The target is a nucleotidyl transferase AbiEii/AbiGii toxin family protein from Micromonospora, possibly a single domain of it.

Target sequence: MPCALTTWLTAPPRTSTSLRPLPCRFPVLAFEDAIGLKVRALHDRAAHRDYIDVRAANERLAWSELERLAARHTAGFALEELADRLGGVTERDSRTFRSYGLTEPQVDELRRWALRWEADIRARLANGETGPTGVPDDDWDTYLDQR

Starting minibinder: SSEYDEIGKAFRRFYKENGGKLDELSANIFLNLLLPDEDDEDAPKDANGKKVSAKTLAKMSLEEKEAFGEHVFLN

Predicted starting complex, target first:
């Protein structure tokens, strides 16, 4: 396999130090890792398309799986931040959702979906759950995706 | 950057493993990671020179998404 540098995977930007050799075989992201990156986008920025894409991924992966995948790829992952972003769906303009081809009922269903997930997270946090641990920022620059 | 390289490798592996086919979810997940929201100056182009953003992709059929993915990642 050809050698390539990678900056992430299980963590946003990968680690490397001058004391470790650069890996000649970079791990290839699995499809689940690509999903984790979309959940990272929802956690970090919550653009309209991020809600749409993560909801679609939820058709195959449970919320807990999405949370674990996101934590692998998100420095400083926190369930509380994800919940805040999910709750923020109410602040997103319906016209922009519709520009992605959603009908008005589909926008309503998307918003209900996001708010259900937010409520699930907040209930778990209230019961003492801390969520999966995010990966430190400096691990992304050189980390191999060997899962 | 290096994220684009890794996403491209993941796409090529997934595509090969699935016999040169995508489904709606995998196409959207891989392609939307690389696309801007709008058809701006920096939006990548399809084989016909048409700018493709996430909003453009959302309106594509699966066959169109496959062709775009092949153009961006396999060529």
């Amino acid at each position: 396999m050809p050698c390539a540098l990678t900056t992430w995977l299980t963590a946003p930007p990968r680690t490397s130090t001058s004391l470790r050799p650069l890996p000649c075989r970079f791990p290839v992201l699995a499809f689940e890792d690509a999903i984790g990156l979309k959940v990272r986008a929802l956690h970090d920025r919550a653009a309209h398309r991020d809600y749409i894409d993560v909801r679609a991924a939820n058709e195959r992966l449970a919320w807990s799986e999405l949370e674990r995948l996101a934590a692998r790829h998100t420095a400083g992952f926190a369930l509380e931040e994800l919940a805040d972003r999910l709750g923020g769906v109410t602040e997103r303009d319906s016209r922009t959702f519709r520009s992605y081809g959603l009908t008005e009922p589909q926008v309503d269903e998307l918003r209900r979906w996001a708010l259900r997930w937010e409520a699930d997270i907040r209930a778990r946090l209230a019961n003492g759950e801390t969520g999966p641990t995010g990966v430190p920022d400096d691990d992304w620059d050189t980390y191999l995706d060997q899962r | 950057s290096s994220e684009y390289d890794e996403i491209g490798k993941a796409f090529r592996r997934f595509y090969k493993e699935n016999g040169g086919k995508l489904d709606e979810l995998s196409a959207n997940i891989f392609l939307n990671l690389l696309l801007p929201d709008e058809d701006d100056e920096d939006a990548p182009k399809d084989a016909n020179g048409k700018k493709v953003s996430a909003k453009t992709l959302a309106k594509m059929s699966l066959e169109e998404k496959e062709a775009f993915g092949e153009h961006v990642f396999l060529n």

All structures and binding effects here are computed, not observed.

## Design 1: K55→R

After K55→R, the binder is predicted to gain affinity over the starting design. Like the lysine, this helix 3 arginine hydrogen-bonds to target S99 and lies against S99 and Y100. Its flat guanidinium may suit the tyrosine ring better, though the pose also shifts. R55 is carried forward.

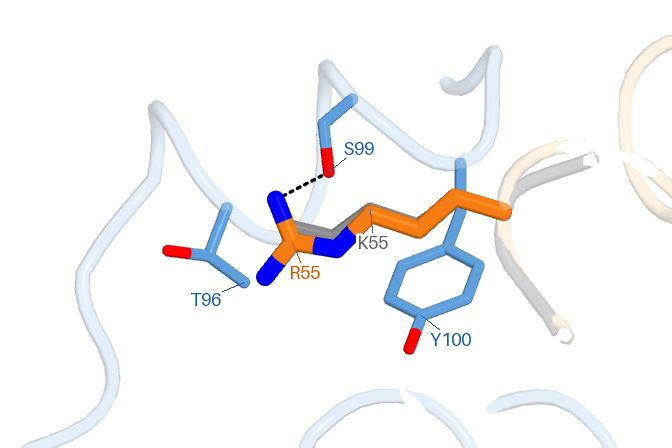
K55→R beside target T96, S99 and Y100, with the old side chain gray, the new one orange and target residues blue. Throughout, dashed lines are the polar contacts of just the one model drawn; the discussion ignores those that don't recur across predictions.

## Design 2: F11→Y + S53→T

Predicted affinity with F11→Y + S53→T improves on the best design so far. Neither position, in helix 1 and a loop respectively, holds a steady target contact before or after. The binder does resettle, bringing its E3 against target Y143 and its I7 against W140 and Y143. That packing may explain the gain, but neither substitution can be credited alone. Both stay.

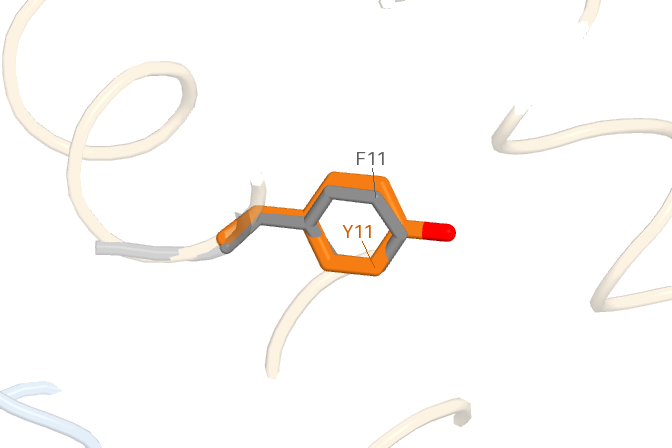
F11→Y, with no target residue near enough to draw.

## Design 3: E66→Q

The E66→Q variant is predicted to bind more avidly than the best design so far. A negative charge leaves helix 4 and the pose moves, but neither side chain steadily touches the target, so contacts offer no explanation. Q66 is kept.

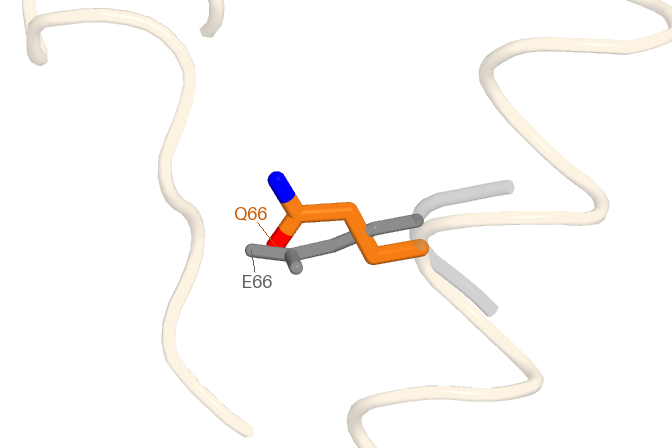
E66→Q, with no target residue in drawing range.

## Design 4: E6→D + L25→S

After E6→D + L25→S, expected affinity falls far below the best design so far. Binder L25, in helix 2, nestles among target F31, A56, A57 and R60, whereas serine only grazes A56 and R60. In helix 1, position 6 trades target F26 for L29, and binder R13 leaves target V28 as the pose shifts. Lost hydrophobic packing is a plausible cause, though this design cannot separate the substitutions. The pair is dropped.

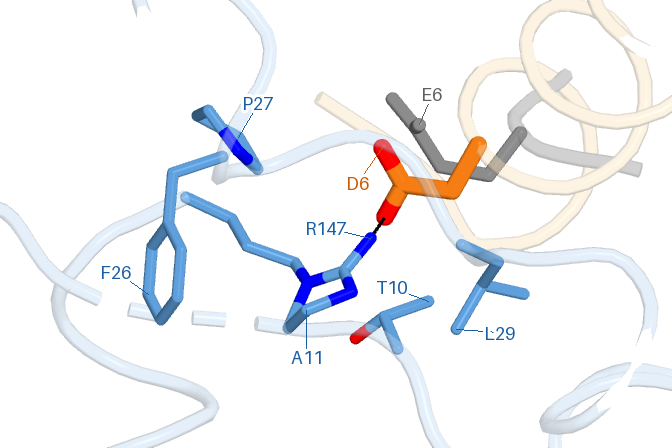
E6→D among target T10, A11, F26, P27, L29 and R147.

## Design 5: L34→H + L35→S

Predicted affinity with L34→H + L35→S is greatly diminished against the best design so far. Binder L34, at the end of helix 2, only brushes target Y143 and R147, while histidine gains a backbone hydrogen bond to R147. Loop position 35 keeps its backbone bond to target R49, and the shifted pose brings binder A54 against target Y100. These contacts do not explain the loss; perhaps one or both leucines support the binder's own fold. Both leucines remain.

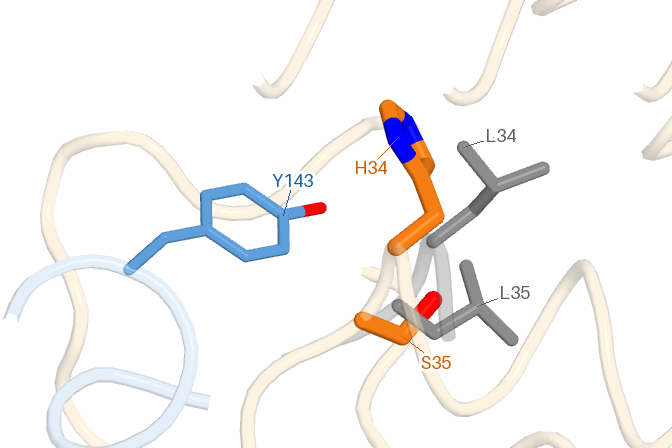
L34→H and L35→S near target Y143.

## Design 6: Y4→E + L33→V

The Y4→E + L33→V variant is expected to bind far less avidly than the best design so far. Binder Y4, in helix 1, rests on target Y143, but glutamate finds no steady partner. Binder L33, in helix 2, touches target A34, L37 and K38 and makes a backbone hydrogen bond to Y143. In the altered pose, the shorter valine keeps only K38. Either loss of packing could be responsible, and neither substitution is kept.

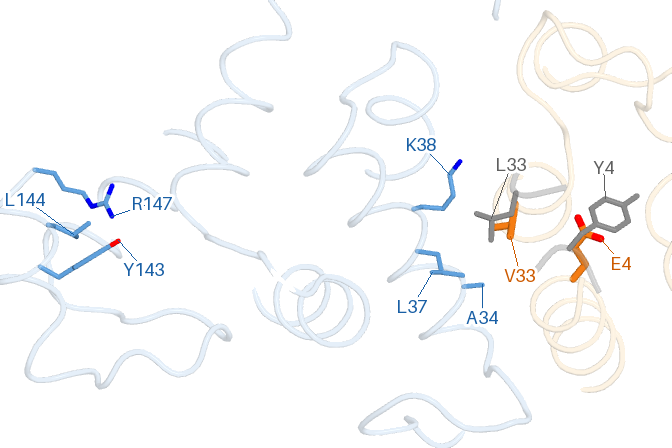
Y4→E and L33→V with target A34, L37, K38, Y143, L144 and R147.

## Design 7: L25→H + L33→V

After L25→H + L33→V, the binder is predicted to lose much affinity relative to the best design so far. It cannot be placed reliably, so the new contacts are unknown. A polar ring may fit poorly where binder L25 meets target F31, A56 and A57, and valine again shortens position 33. The effects cannot be separated, and the pair is discarded.

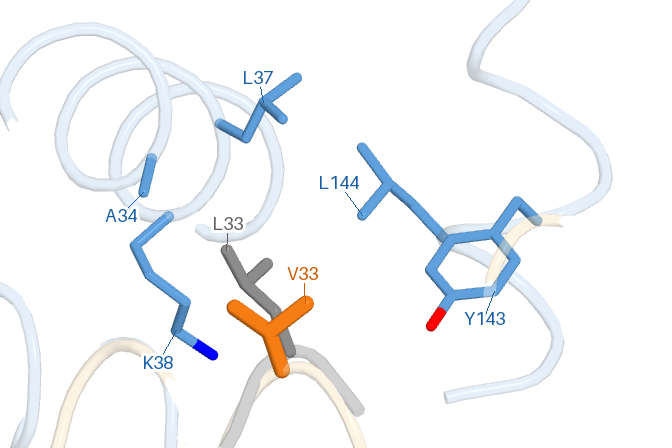
L33→V, overlaid on the earlier pose, with target A34, L37, K38, Y143 and L144.

## Design 8: L34→K

Computed affinity with L34→K is far lower than for the best design so far. Lysine gives up the leucine's glancing contact with target Y143 and R147, and binder A54 again meets target Y100 in a shifted pose. So little contact is lost that I suspect L34 helps hold the binder in shape, which would also fit design 5. The leucine stays.

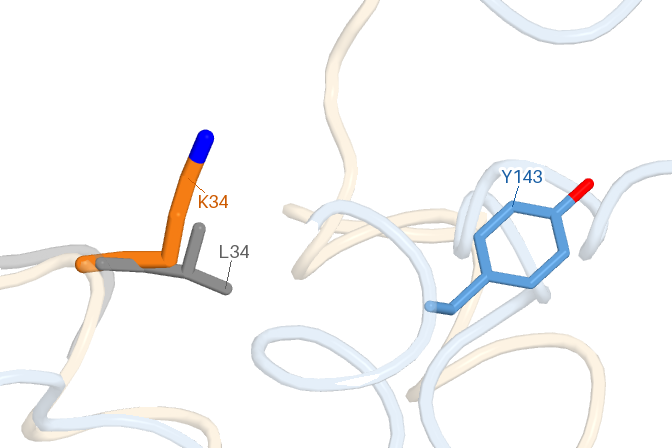
L34→K near target Y143.

## Design 9: E6→M

The E6→M variant is predicted to bind about as well as the best design so far. Glutamate lies against target F26, while methionine reaches L29 and W140. Those hydrophobic partners suit it, but the exchange brings no clear predicted benefit, so E6 remains.

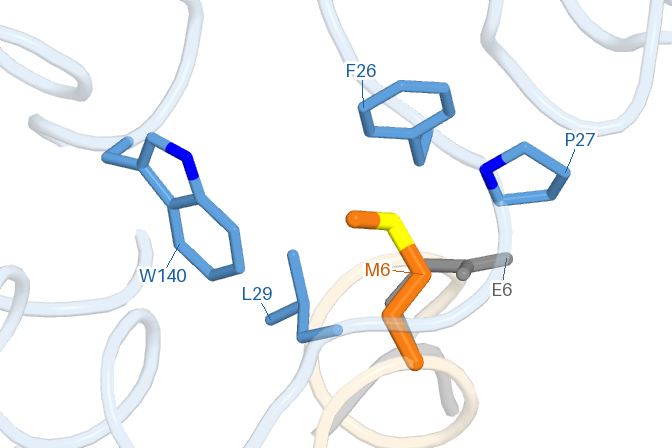
E6→M with target F26, P27, L29 and W140.

## Design 10: E6→D

After E6→D alone, predicted affinity is on a par with the best design so far. The pose shifts, and the shorter acid touches target L29 instead of F26. It is not adopted, but this tolerance points to L25→S as the main cause of the loss in design 4.

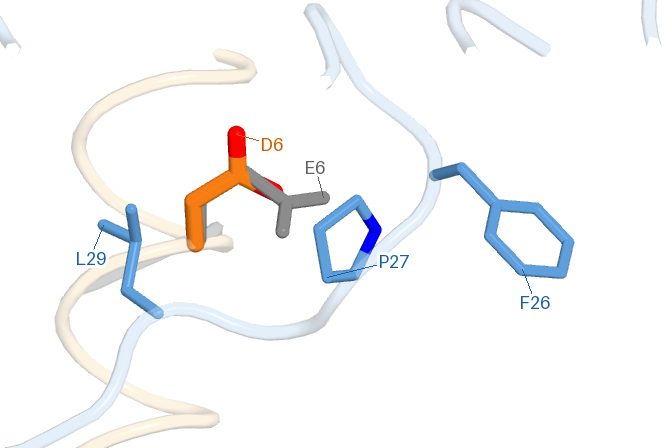
E6→D with target F26, P27 and L29.

## Design 11: L25→E

Modelled affinity with L25→E drops far below the best design so far, and no dependable pose emerges. Glutamate could in principle pair with target R60, but the leucine also covers F31, A56 and A57, where burying a charge would be costly. Together with the serine and histidine variants, this suggests a need for nonpolar bulk. L25 is retained.

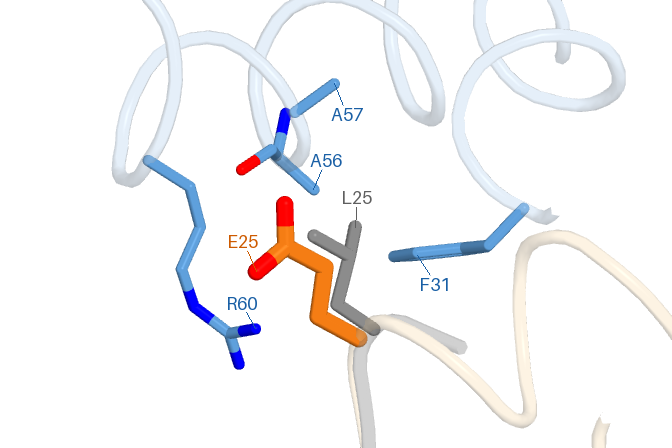
L25→E, overlaid on the earlier pose, with target F31, A56, A57 and R60.

## Design 12: I29→L

The I29→L variant is expected to bind much less avidly than the best design so far. Binder I29, in helix 2, fits against target F31, A34, I35 and K38; leucine loses A34 and the pose moves. Since the two side chains have the same volume, the position of the branch probably matters. Isoleucine stays.

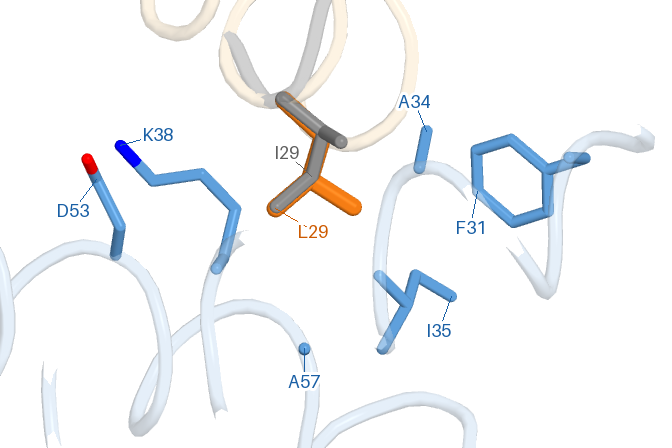
I29→L among target F31, A34, I35, K38, D53 and A57.

## Design 13: E3→K + S26→M

After E3→K + S26→M, the binder is expected to be far weaker than the best design so far. Lysine removes the like-charge pairing of binder E3 with target D139, touching that aspartate while keeping W140 and Y143. In helix 2, methionine contacts target F31 as serine did. The contacts leave the loss unexplained, although the larger methionine might force the shift in pose. Neither substitution is kept.

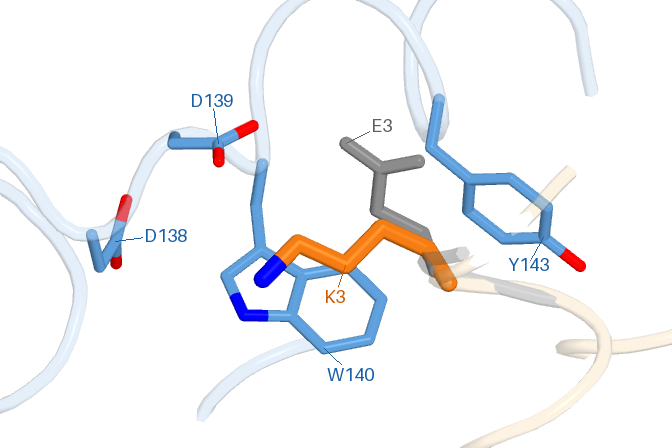
E3→K with target D138, D139, W140 and Y143.

## Design 14: E3→I + D37→W

Predicted affinity with E3→I + D37→W is sharply reduced from the best design so far. Binder position 3 leaves target W140 and Y143 and only skims target L37. In the loop, binder D37 forms a salt bridge with target R49 and a hydrogen bond to Y100; tryptophan loses both and leans on R45. Binder A10, R13 and R55 also lose contacts with target L29, V28 and S99, respectively. The disruption is widespread and cannot be assigned to one substitution. Both are dropped.

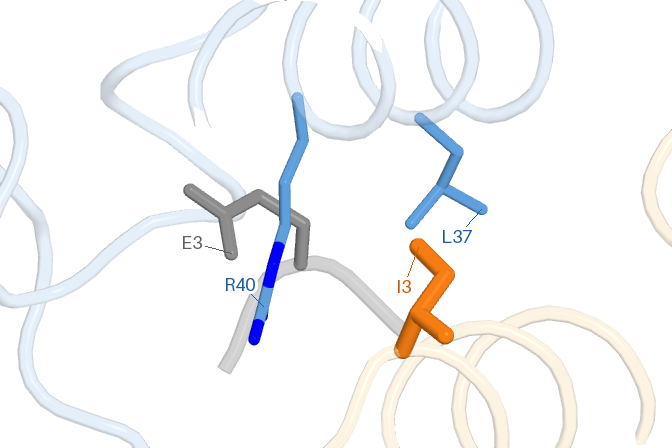
E3→I near target L37 and R40, with the old binder overlaid on the new pose.

## Design 15: F30→I

The F30→I variant is predicted to bind far less avidly than the best design so far. Binder F30, in helix 2, sits against target F31 and A34, and with isoleucine no trustworthy pose is found. Hydrophobicity alone seems insufficient; the ring's size and flat face probably count. F30 remains.

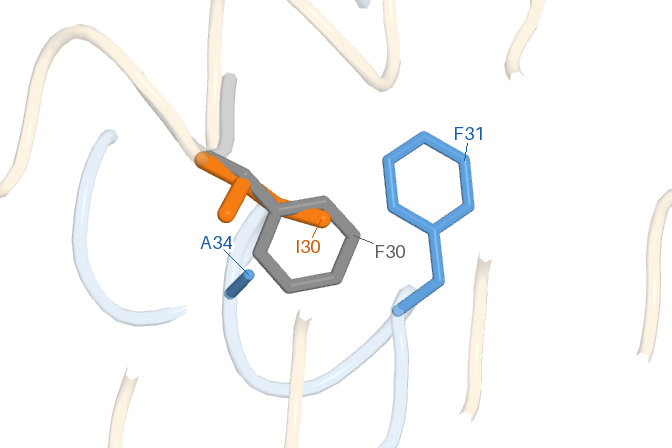
F30→I, overlaid on the earlier pose, with target F31 and A34.

## Design 16: D37→Q

After D37→Q, the binder is predicted to roughly match the best design so far. Glutamine gives up the salt bridge to target R49 and the hydrogen bond to Y100, making only light contact with them, R45 and A47. Those bonds thus appear dispensable, and their loss alone is unlikely to explain design 14. D37 is left in place.

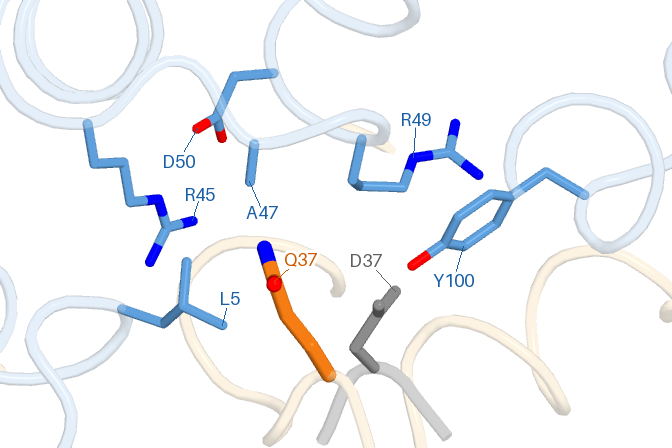
D37→Q with target L5, R45, A47, R49, D50 and Y100.

## What the predictions favor

The overall best is design 3, carrying K55→R + F11→Y + S53→T + E66→Q. It has a confidently modelled interface and is predicted to bind far better than the starting design.

Final sequence: SSEYDEIGKAYRRFYKENGGKLDELSANIFLNLLLPDEDDEDAPKDANGKKVTARTLAKMSLEEKQAFGEHVFLN

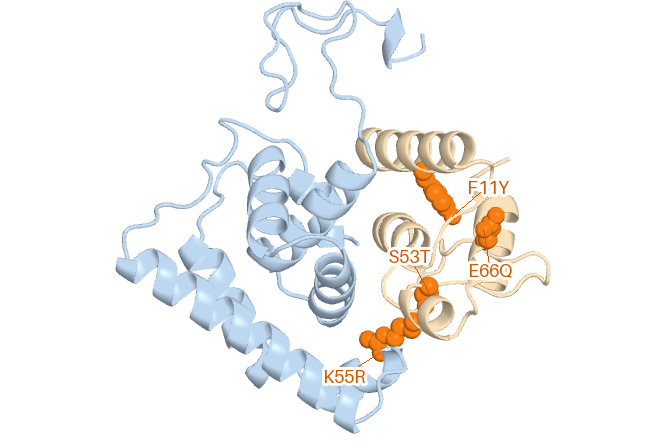
The final complex, with the target pale blue, the binder pale orange and side chains that differ from the start as orange spheres.

The predictions favor a closely fitted hydrophobic face on binder helix 2, set against target F31, A34, I35, A56 and A57. That means leucine at 25, the β-branched isoleucine at 29 and an aromatic ring at 30. Leucine is also preferred at 34, despite its scant target contact. L33 and S26 are worth keeping, though both were changed only in pairs.

Around this core, binder E3, Y4 and I7 cover the aromatic patch of target W140 and Y143, and arginine is favored over lysine at binder position 55, beside target S99 and Y100. Binder D23 and N32 add polar contacts to target R60 and D53, but neither was varied. There is latitude at binder position 6, which accepts aspartate or methionine, and at 37, which accepts glutamine.

The main things to avoid are polar or charged side chains at binder positions 25 and 34, and seemingly conservative hydrophobic swaps that change the shape at 29 or 30.